User: The target is a bacterial DUF1878 family protein: MGLEQEIKKLKYHQKLMLTMFLNDDPEKFAFYHQIINFDLDEQAEKSILNIISLFNKRLSKNDNFNFEKDYFNSIGLKVIYDYNLNPTIEEYESYLEEIGIPMNSKYLLMAINKQNESDDACQYLLEQYNKK

The starting design is an antibody Fv: VH: QVQLVQSGAEVKKPGASVKVSCKASGYTFTKYQIEWVRQAPRQGLEWMGEIFPKRGIIRLNQKFKDRVTMTRDTSTSTVYMELSSLRSEDTAVYYCARGDPRTGDVYWGQGTLVTVSS VL: DIVMTQTPLSLSVTPGQPASISCRSSQSPLPWLASLYFLWYLHKPGQPPQLLIYEASNRASGVPDRFSGSGSGTDFTLKISRVEAEDVGVYYCMQALQAPHTFGGGTKVEIK

Folding the sequences together gives this model.
Amino acid sequence: MGLEQEIKKLKYHQKLMLTMFLNDDPEKFAFYHQIINFDLDEQAEKSILNIISLFNKRLSKNDNFNFEKDYFNSIGLKVIYDYNLNPTIEEYESYLEEIGIPMNSKYLLMAINKQNESDDACQYLLEQYNKK
Amino acid sequence: QVQLVQSGAEVKKPGASVKVSCKASGYTFTKYQIEWVRQAPRQGLEWMGEIFPKRGIIRLNQKFKDRVTMTRDTSTSTVYMELSSLRSEDTAVYYCARGDPRTGDVYWGQGTLVTVSS
Amino acid sequence: DIVMTQTPLSLSVTPGQPASISCRSSQSPLPWLASLYFLWYLHKPGQPPQLLIYEASNRASGVPDRFSGSGSGTDFTLKISRVEAEDVGVYYCMQALQAPHTFGGGTKVEIK
């Protein structure tokens, strides 16, 4: 990774830390903490959140995937757009593996769910982990 | 059955390097990270680093950053830890381990004794 | 680096009696994140380390229910309700929240 990419990442982490610092309850920013702690860049964060958005649309039977199609095509990730298929932890983990997210997949969902003050897709997937 | 089998014990001189292997079986190798932990005689456990086999991403304990390298070979489902510029205080048992985030299980290699002596 | 401080350094326990081990982290991480990445290990002579507790309070597979973990934030506790001869060894707490992952200094448990 080149110096320019490291500087972009550092500036992004500073932005996230400032957001956390200016809030009375920094525990609400569990997901930002994970981004910084695991040295993830802005593209990794966007990819993760767009996967969760895709799952939320499928679970709610929303068939407008135009944004997700544009985004996932731009990064070369092939995903399922069929809202008749409910997401599984196997599918979620395969997407994280393909984009190279080096962290615990269950704990990532927990952090997103906490920061969003509840997220239907995160909760749906976490129930699959807890039944194992 | 998930199994991690490490290479055999090694005796090295100060200044040499050692490369310990950890062969995984019984699961999809690229799906889980592998960690390395060591214990010197009469010392506690010490984390050396981890590798995520799919992309080969590593995180190292900065105590070792200039002396340790971690690599993997996905065709043989094997990870490697190489420690260079060996010192007598590097005498230890070295373990590889794989966690299971779904069950909380951790699978350990049998350990590899590395002895550094003149 | 997060320093993990265990107390006591050693315990000598009559079989069947309870034991308690404390672990305190040097930093005040987010309490629920710290709990997710908090573990207890038992290391017996001649064997690899054995995971006892993950996520601060969940027993690993095959671990007897006499072992229990609790705590959050910076203060964690492992309890053994009735110590048995097979429980002899060195107990380590560990945090895996931040790299480098760090272990406590260990608590040696012996039978009196």
């Amino acid at each position: 990774m080149g110096l320019e990419q490291e500087i972009k990442k550092l500036k992004y982490h500073q932005k996230l830390m400032l957001t956390m610092f200016l809030n009375d309850d920094p525990e609400k920013f569990a997901f930002y903490h994970q981004i910084i702690n695991f040295d993830l860049d802005e593209q990794a964060e966007k990819s993760i959140l767009n996967i969760i958005s895709l799952f939320n649309k499928r679970l709610s039977k929303n068939d407008n995937f135009n944004f997700e199609k544009d985004y996932f095509n731009s990064i070369g990730l092939k995903v399922i757009y069929d809202y008749n298929l409910n997401p599984t932890i196997e599918e979620y983990e395969s997407y994280l593996e393909e984009i190279g997210i080096p962290m615990n997949s269950k704990y990532l969902l927990m952090a997103i769910n906490k920061q969003n003050e509840s997220d239907d897709a995160c909760q749906y997937l976490l129930e699959q982990y807890n039944k194992k | 059955q998930v199994q991690l089998v490490q290479s055999g014990a090694e005796v090295k001189k100060p200044g040499a390097s050692v490369k310990v292997s950890c062969k995984a079986s019984g699961y999809t190798f690229t799906k889980y990270q592998i960690e390395w932990v060591r214990q010197a005689p009469r010392q506690g456990l010490e984390w050396m680093g981890e590798i995520f086999p799919k992309r080969g991403i590593i995180r190292l304990n900065q105590k070792f950053k200039d002396r340790v390298t971690m690599t993997r070979d996905t065709s043989t489902s094997t990870v490697y830890m190489e420690l260079s510029s060996l010192r007598s205080e590097d005498t230890a048992v070295y373990y590889c381990a794989r966690g299971d985030p779904r069950t909380g299980d951790v699978y350990w290699g049998q350990g590899t004794l590395v002895t550094v002596s003149s | 680096d997060i320093v993990m401080t265990q107390t006591p350094l050693s315990l000598s326990v009559t079989p069947g009696q309870p034991a308690s081990i404390s672990c305190r982290s040097s930093q005040s991480p987010l309490p629920w994140l710290a709990s997710l990445y908090f573990l207890w290990y038992l290391h017996k002579p001649g064997q690899p380390p054995q995971l006892l507790i993950y996520e601060a309070s969940n027993r690993a597979s095959g671990v007897p229910d006499r072992f229990s973990g609790s705590g959050s934030g910076t203060d964690f506790t492992l309890k053994i309700s009735r110590v048995e001869a097979e429980d002899v060894g060195v107990y380590y707490c560990m945090q895996a929240l931040q790299a480098p992952h760090t272990f406590g200094g260990g608590t040696k448990v012996e039978i009196k």

How does it sit on the target?

Model: The light-chain loops lie against the target's helices around His33, Phe38 and Tyr107. The heavy-chain loops meet an acidic helix carrying Glu90, Glu93, Glu97 and Glu98, and the target loop around Pro102. Numbering is sequential along each chain. All structures and binding outcomes here are computed predictions, not measurements.

User: Light-chain Pro31 only grazes the target's Glu27. Tell me what P31D does to predicted affinity.

Model: It lowers it, so the start remains the working design, meaning the best so far. The variant has no reliable pose. Aspartate may repel Glu27, or the loop may need proline's rigidity.

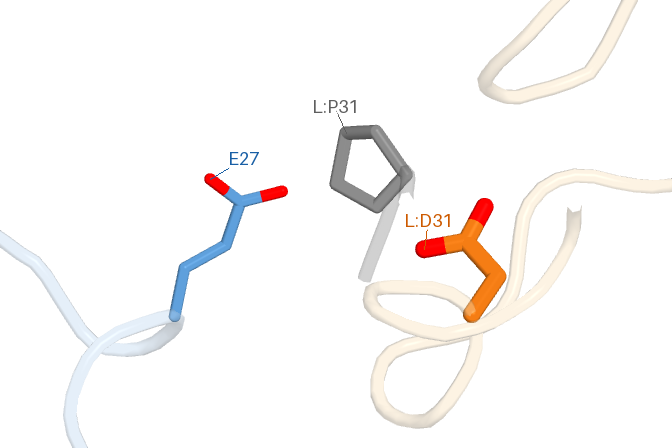
Light-chain P31D is overlaid on the earlier pose near target Glu27, with the old side chain gray, the new one orange and the target's residues blue. Here and below, any dashes link polar atoms that lie close in one sampled model; the text goes by what most predictions agree on, which may be fewer bonds.

User: Heavy-chain Arg59 rests on the target's Phe38 and hydrogen-bonds to its Pro102 backbone. Light-chain Leu36 touches target Tyr107 and Met110, and its backbone bonds to Tyr107. Rate R59Y + L36F as positive, negative or null for affinity.

Model: Negative, most likely, with a large predicted loss. The new contacts are uncertain. A lost hydrogen bond or crowding by the new rings could be responsible, but this step cannot separate the substitutions.

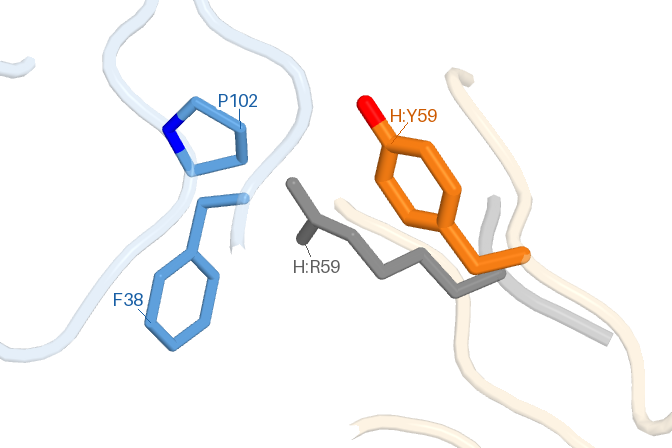
Heavy-chain R59Y is overlaid on the earlier pose beside target Phe38 and Pro102.

User: Light-chain Tyr37 hydrogen-bonds to the target's Gln34 and nestles against Gln34, Phe38 and Tyr107. Is the antibody a worse binder after Y37K than the working design?

Model: Yes, it is predicted to bind far worse, and it cannot be placed with confidence. A flexible, charged lysine is probably a poor replacement for a ring among aromatic neighbours.

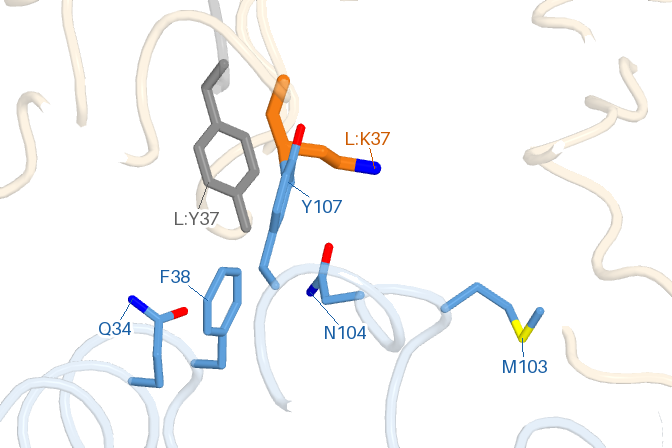
Light-chain Y37K is shown with target Gln34, Phe38, Met103, Asn104 and Tyr107.

User: Heavy-chain Arg102 forms salt bridges with the target's Glu90 and Glu93 and leans on Ile89 and Tyr129. Does heavy-chain R102Q + light-chain Y37A, which also replaces that tyrosine, improve complementarity at the interface?

Model: No, predicted binding worsens greatly, with no dependable pose. Glutamine lacks the charge and alanine lacks the ring, so either or both could account for the loss.

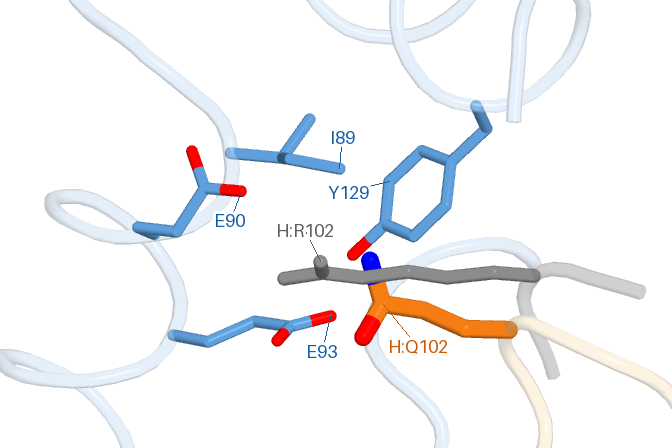
Heavy-chain R102Q is shown with target Ile89, Glu90, Glu93 and Tyr129.

User: Heavy-chain Phe52 sits on the target's Pro102, while light-chain Trp32 spans its Glu27, Ala30, Met110, Ala111 and Lys114. Tell me what F52V + W32V does to affinity.

Model: It lowers predicted affinity sharply. Where the valines sit is unclear, but they are presumably too small to cover what the rings cover. Neither substitution can be blamed alone.

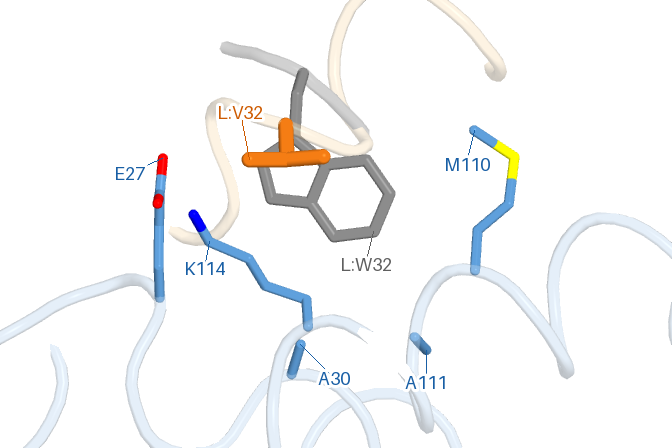
Light-chain W32V appears among target Glu27, Ala30, Met110, Ala111 and Lys114.

User: Back at light-chain Tyr37, against target Gln34, Phe38 and Tyr107, how would you rate Y37H: positive, negative or null?

Model: Negative, most likely, and the predicted drop is large. No trustworthy pose emerges. Histidine keeps a ring, so tyrosine's size and the reach of its hydroxyl may be what matter.

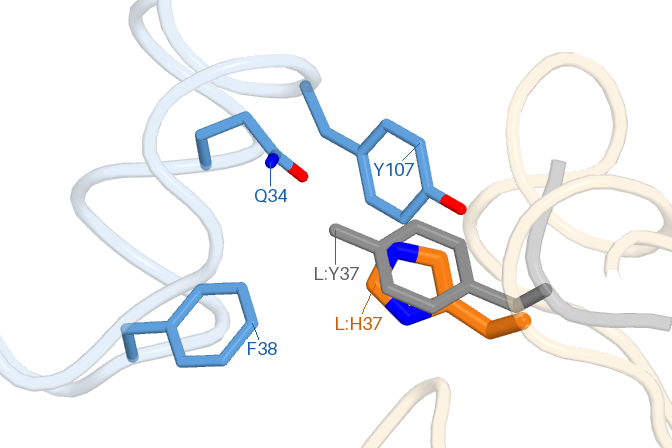
Light-chain Y37H appears beside target Gln34, Phe38 and Tyr107.

User: Light-chain Leu30 touches the target's Glu27 and His33, and light-chain Leu36 its Tyr107 and Met110. Does the antibody bind worse after L30V + L36W than the working design?

Model: Yes, it is expected to bind much worse, and its placement is unresolved. Valine may fall short, or tryptophan may be too bulky. Both steps that put a ring at light-chain 36 fare badly, though each includes another substitution.

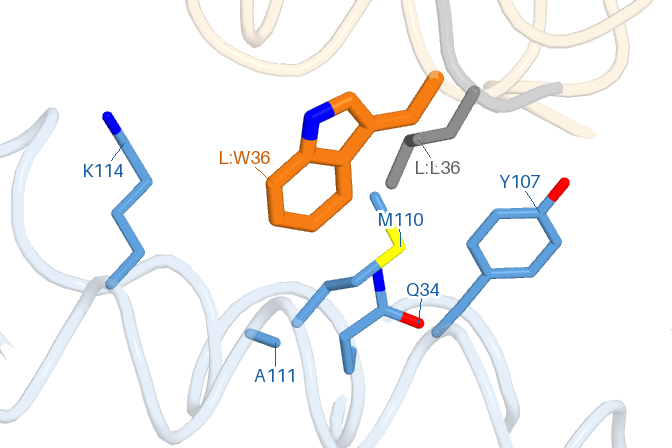
Light-chain L36W is drawn with target Gln34, Tyr107, Met110, Ala111 and Lys114.

User: Does heavy-chain R59V alone, replacing the arginine on target Phe38 and Pro102, improve complementarity?

Model: No, modelled binding worsens greatly. There is no reliable structure to inspect, but valine has neither arginine's reach nor its side-chain hydrogen-bond donors, which suggests that the link to the target's backbone matters.

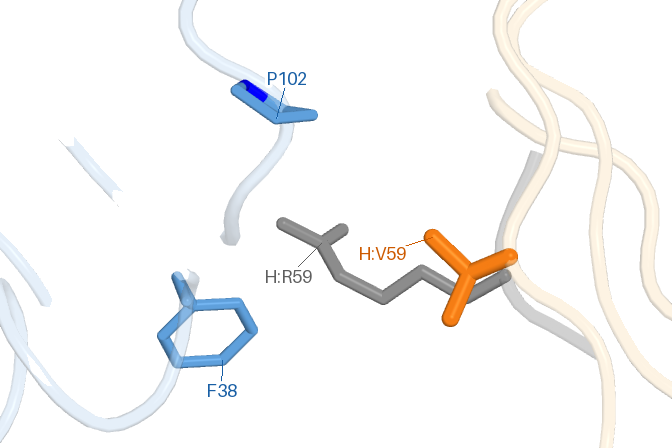
Heavy-chain R59V is overlaid on the earlier pose beside target Phe38 and Pro102.

User: Heavy-chain Lys31 just brushes the target's Glu93 and Glu97. Tell me what K31R does to affinity.

Model: It raises predicted affinity by a large margin, and this variant becomes the working design. Arg31 forms salt bridges with target Glu90 and Glu97 and lies along Glu93, Ser94 and Glu97. Neighbouring heavy-chain Tyr32 also gains packing and a hydrogen bond with Glu93. Since the charge is unchanged, the benefit probably comes from arginine's longer reach and broad guanidinium group, which can span glutamates along the helix.

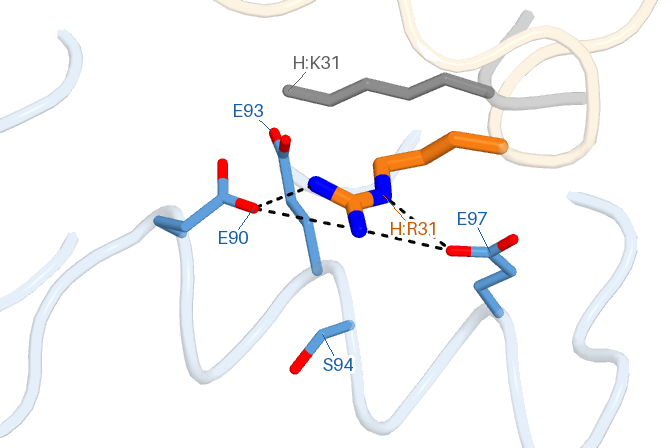
Heavy-chain K31R is shown with target Glu90, Glu93, Ser94 and Glu97.

User: Heavy-chain Arg102 pairs with target Glu90 and Glu93 and touches Ile89 and Tyr129. Rate R102L as positive, negative or null.

Model: Negative, most likely, with a large computed loss, so arginine stays. Leu102 touches target Tyr129 and Lys132 but cannot form salt bridges. Heavy-chain Arg31 also loses its bridge to Glu90 and its packing against Glu93 and Ser94, suggesting that the arginines engage this acidic patch together.

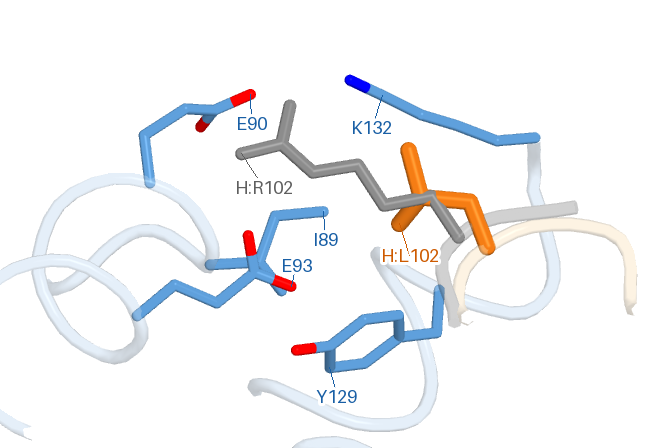
Heavy-chain R102L is shown with target Ile89, Glu90, Glu93, Tyr129 and Lys132.

User: Heavy-chain Phe52 rests on target Pro102. Light-chain Leu97 touches target His33, and its backbone hydrogen-bonds to Asn37. Is the antibody a worse binder after F52W + L97F than the working design?

Model: No, it is predicted to bind better, and both substitutions carry forward. Trp52 reaches target Met103 as well as Pro102, while Phe97 keeps leucine's contacts. Light-chain Trp32 and Tyr37 lose packing against target Ala111 and Gln34, respectively. The larger side chains may bury enough surface to compensate, but neither can take sole credit.

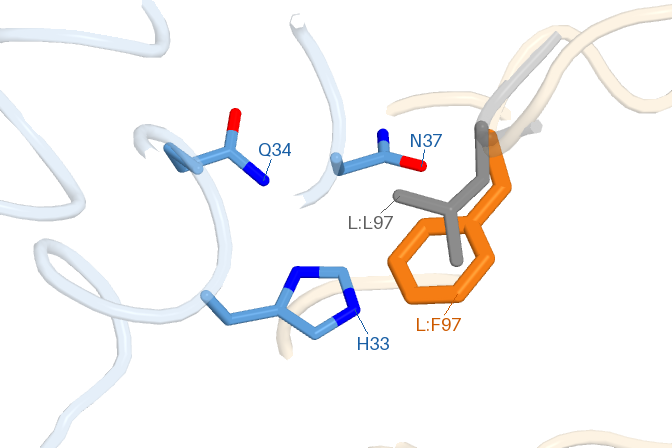
Light-chain L97F appears with target His33, Gln34 and Asn37.

User: Heavy-chain Arg55 now hydrogen-bonds to the target's backbone at Glu98 and Ile99 and lies against Ile99 and Gly100. Light-chain Phe97 meets target His33 and Asn37. Does R55K + F97Y improve complementarity?

Model: Yes, predicted binding improves, and both join the working design. Tyr97 keeps the earlier contacts, adds a hydrogen bond to His33 and packs against target Asn37 and Phe38. Lys55 retains only the Glu98 bond and Gly100 contact, and light-chain Leu33 loses a backbone bond to target Glu27. Tyrosine's added contacts are a plausible explanation, although this step does not isolate them.

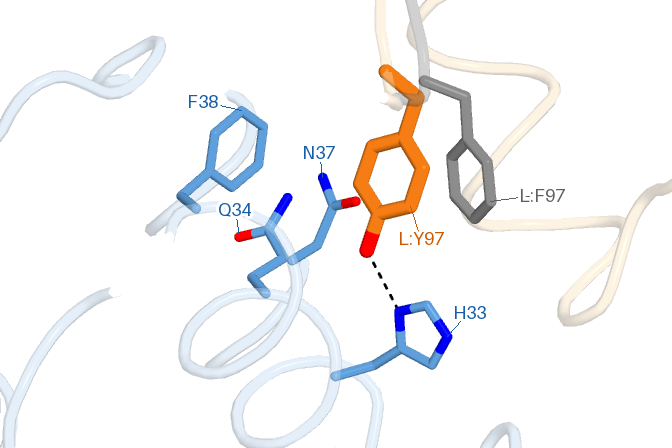
Light-chain F97Y appears with target His33, Gln34, Asn37 and Phe38.

User: Heavy-chain Lys55 holds those Glu98 and Gly100 contacts, and light-chain Leu30 now touches target Pro26, Glu27 and His33. Tell me what K55Q + L30K does to affinity.

Model: It lowers predicted affinity, so neither is kept. Gln55 bonds to the target's backbone at Glu97 and Glu98 but leaves Gly100. Lys30 keeps Pro26 and His33 but loses Glu27, despite their opposite charges. In the light chain, Trp32 also loses its backbone bond to target Glu27, Leu33 its contact with target Ala30, and Tyr97 its bond to target His33. The pair may unsettle these loops.

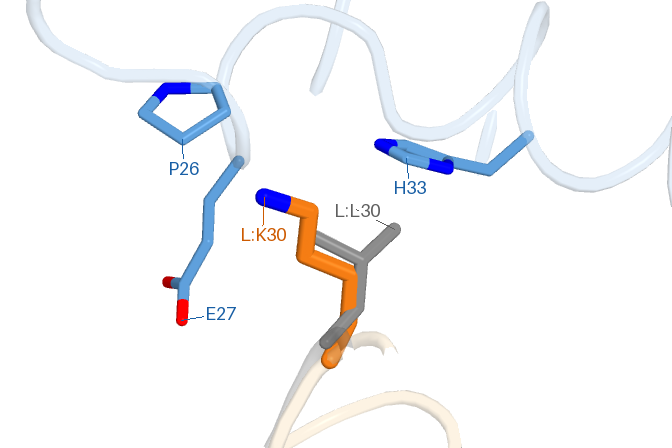
Light-chain L30K is drawn with target Pro26, Glu27 and His33.

User: Heavy-chain Arg59 now lies against target Phe38 and Pro102 and bonds to their backbones, while light-chain Gln98 scarcely reaches target Asn37. Rate R59I + Q98H as positive, negative or null.

Model: Negative, most likely, with a large predicted loss and no secure pose, so the working design stands. Losing arginine's hydrogen bonds would fit the other replacements of Arg59, while histidine's share is unknown.

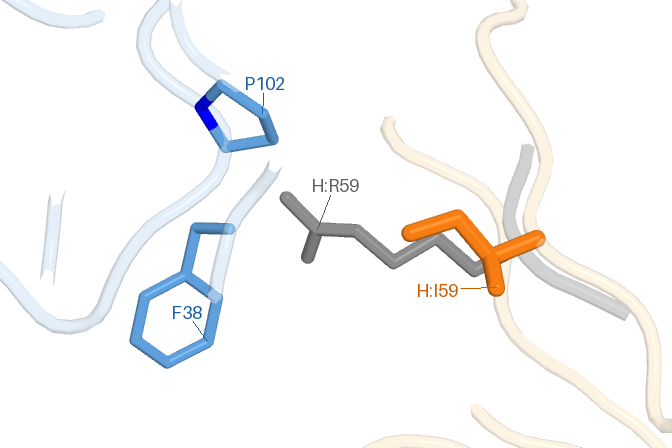
Heavy-chain R59I is overlaid on the earlier pose beside target Phe38 and Pro102.

User: Which design comes out best overall?

Model: The one carrying heavy-chain K31R + F52W + R55K and light-chain L97Y. It is predicted to bind far better than the start, with a confidently modelled interface: VH: QVQLVQSGAEVKKPGASVKVSCKASGYTFTRYQIEWVRQAPRQGLEWMGEIWPKKGIIRLNQKFKDRVTMTRDTSTSTVYMELSSLRSEDTAVYYCARGDPRTGDVYWGQGTLVTVSS VL: DIVMTQTPLSLSVTPGQPASISCRSSQSPLPWLASLYFLWYLHKPGQPPQLLIYEASNRASGVPDRFSGSGSGTDFTLKISRVEAEDVGVYYCMQAYQAPHTFGGGTKVEIK

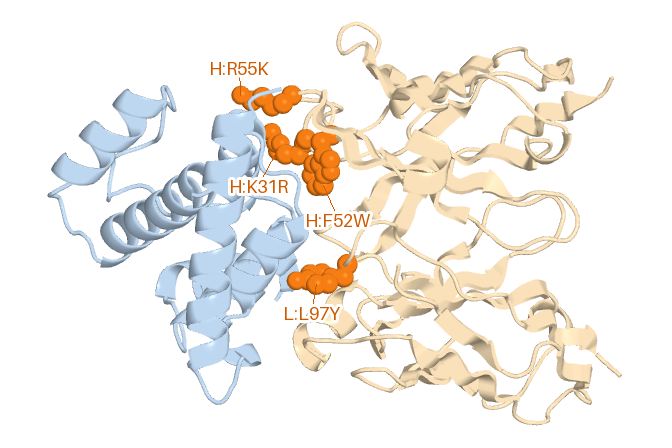
The whole final complex shows the target in pale blue, the binder in pale orange and side chains that differ from the start as orange spheres.

User: What does this target want from a binder?

Model: The predictions favor arginines at heavy-chain 31 and 102 against the acidic helix, arginine at heavy-chain 59 to reach the target's backbone, and tyrosine at light-chain 37 beside target Gln34, Phe38 and Tyr107. Single substitutions support each of these.

Paired substitutions point, less firmly, to tryptophan at heavy-chain 52 over the target's Pro102 loop, lysine at heavy-chain 55, tyrosine at light-chain 97 against target His33, and keeping light-chain Leu30, Trp32 and Leu36 for packing.

The predictions argue against neutralizing those arginines or shrinking the aromatic contacts, against aspartate at light-chain 31 and, tentatively, against rings at light-chain 36. Matching charge appears to help most when the side chain also has the reach and shape to meet its partners.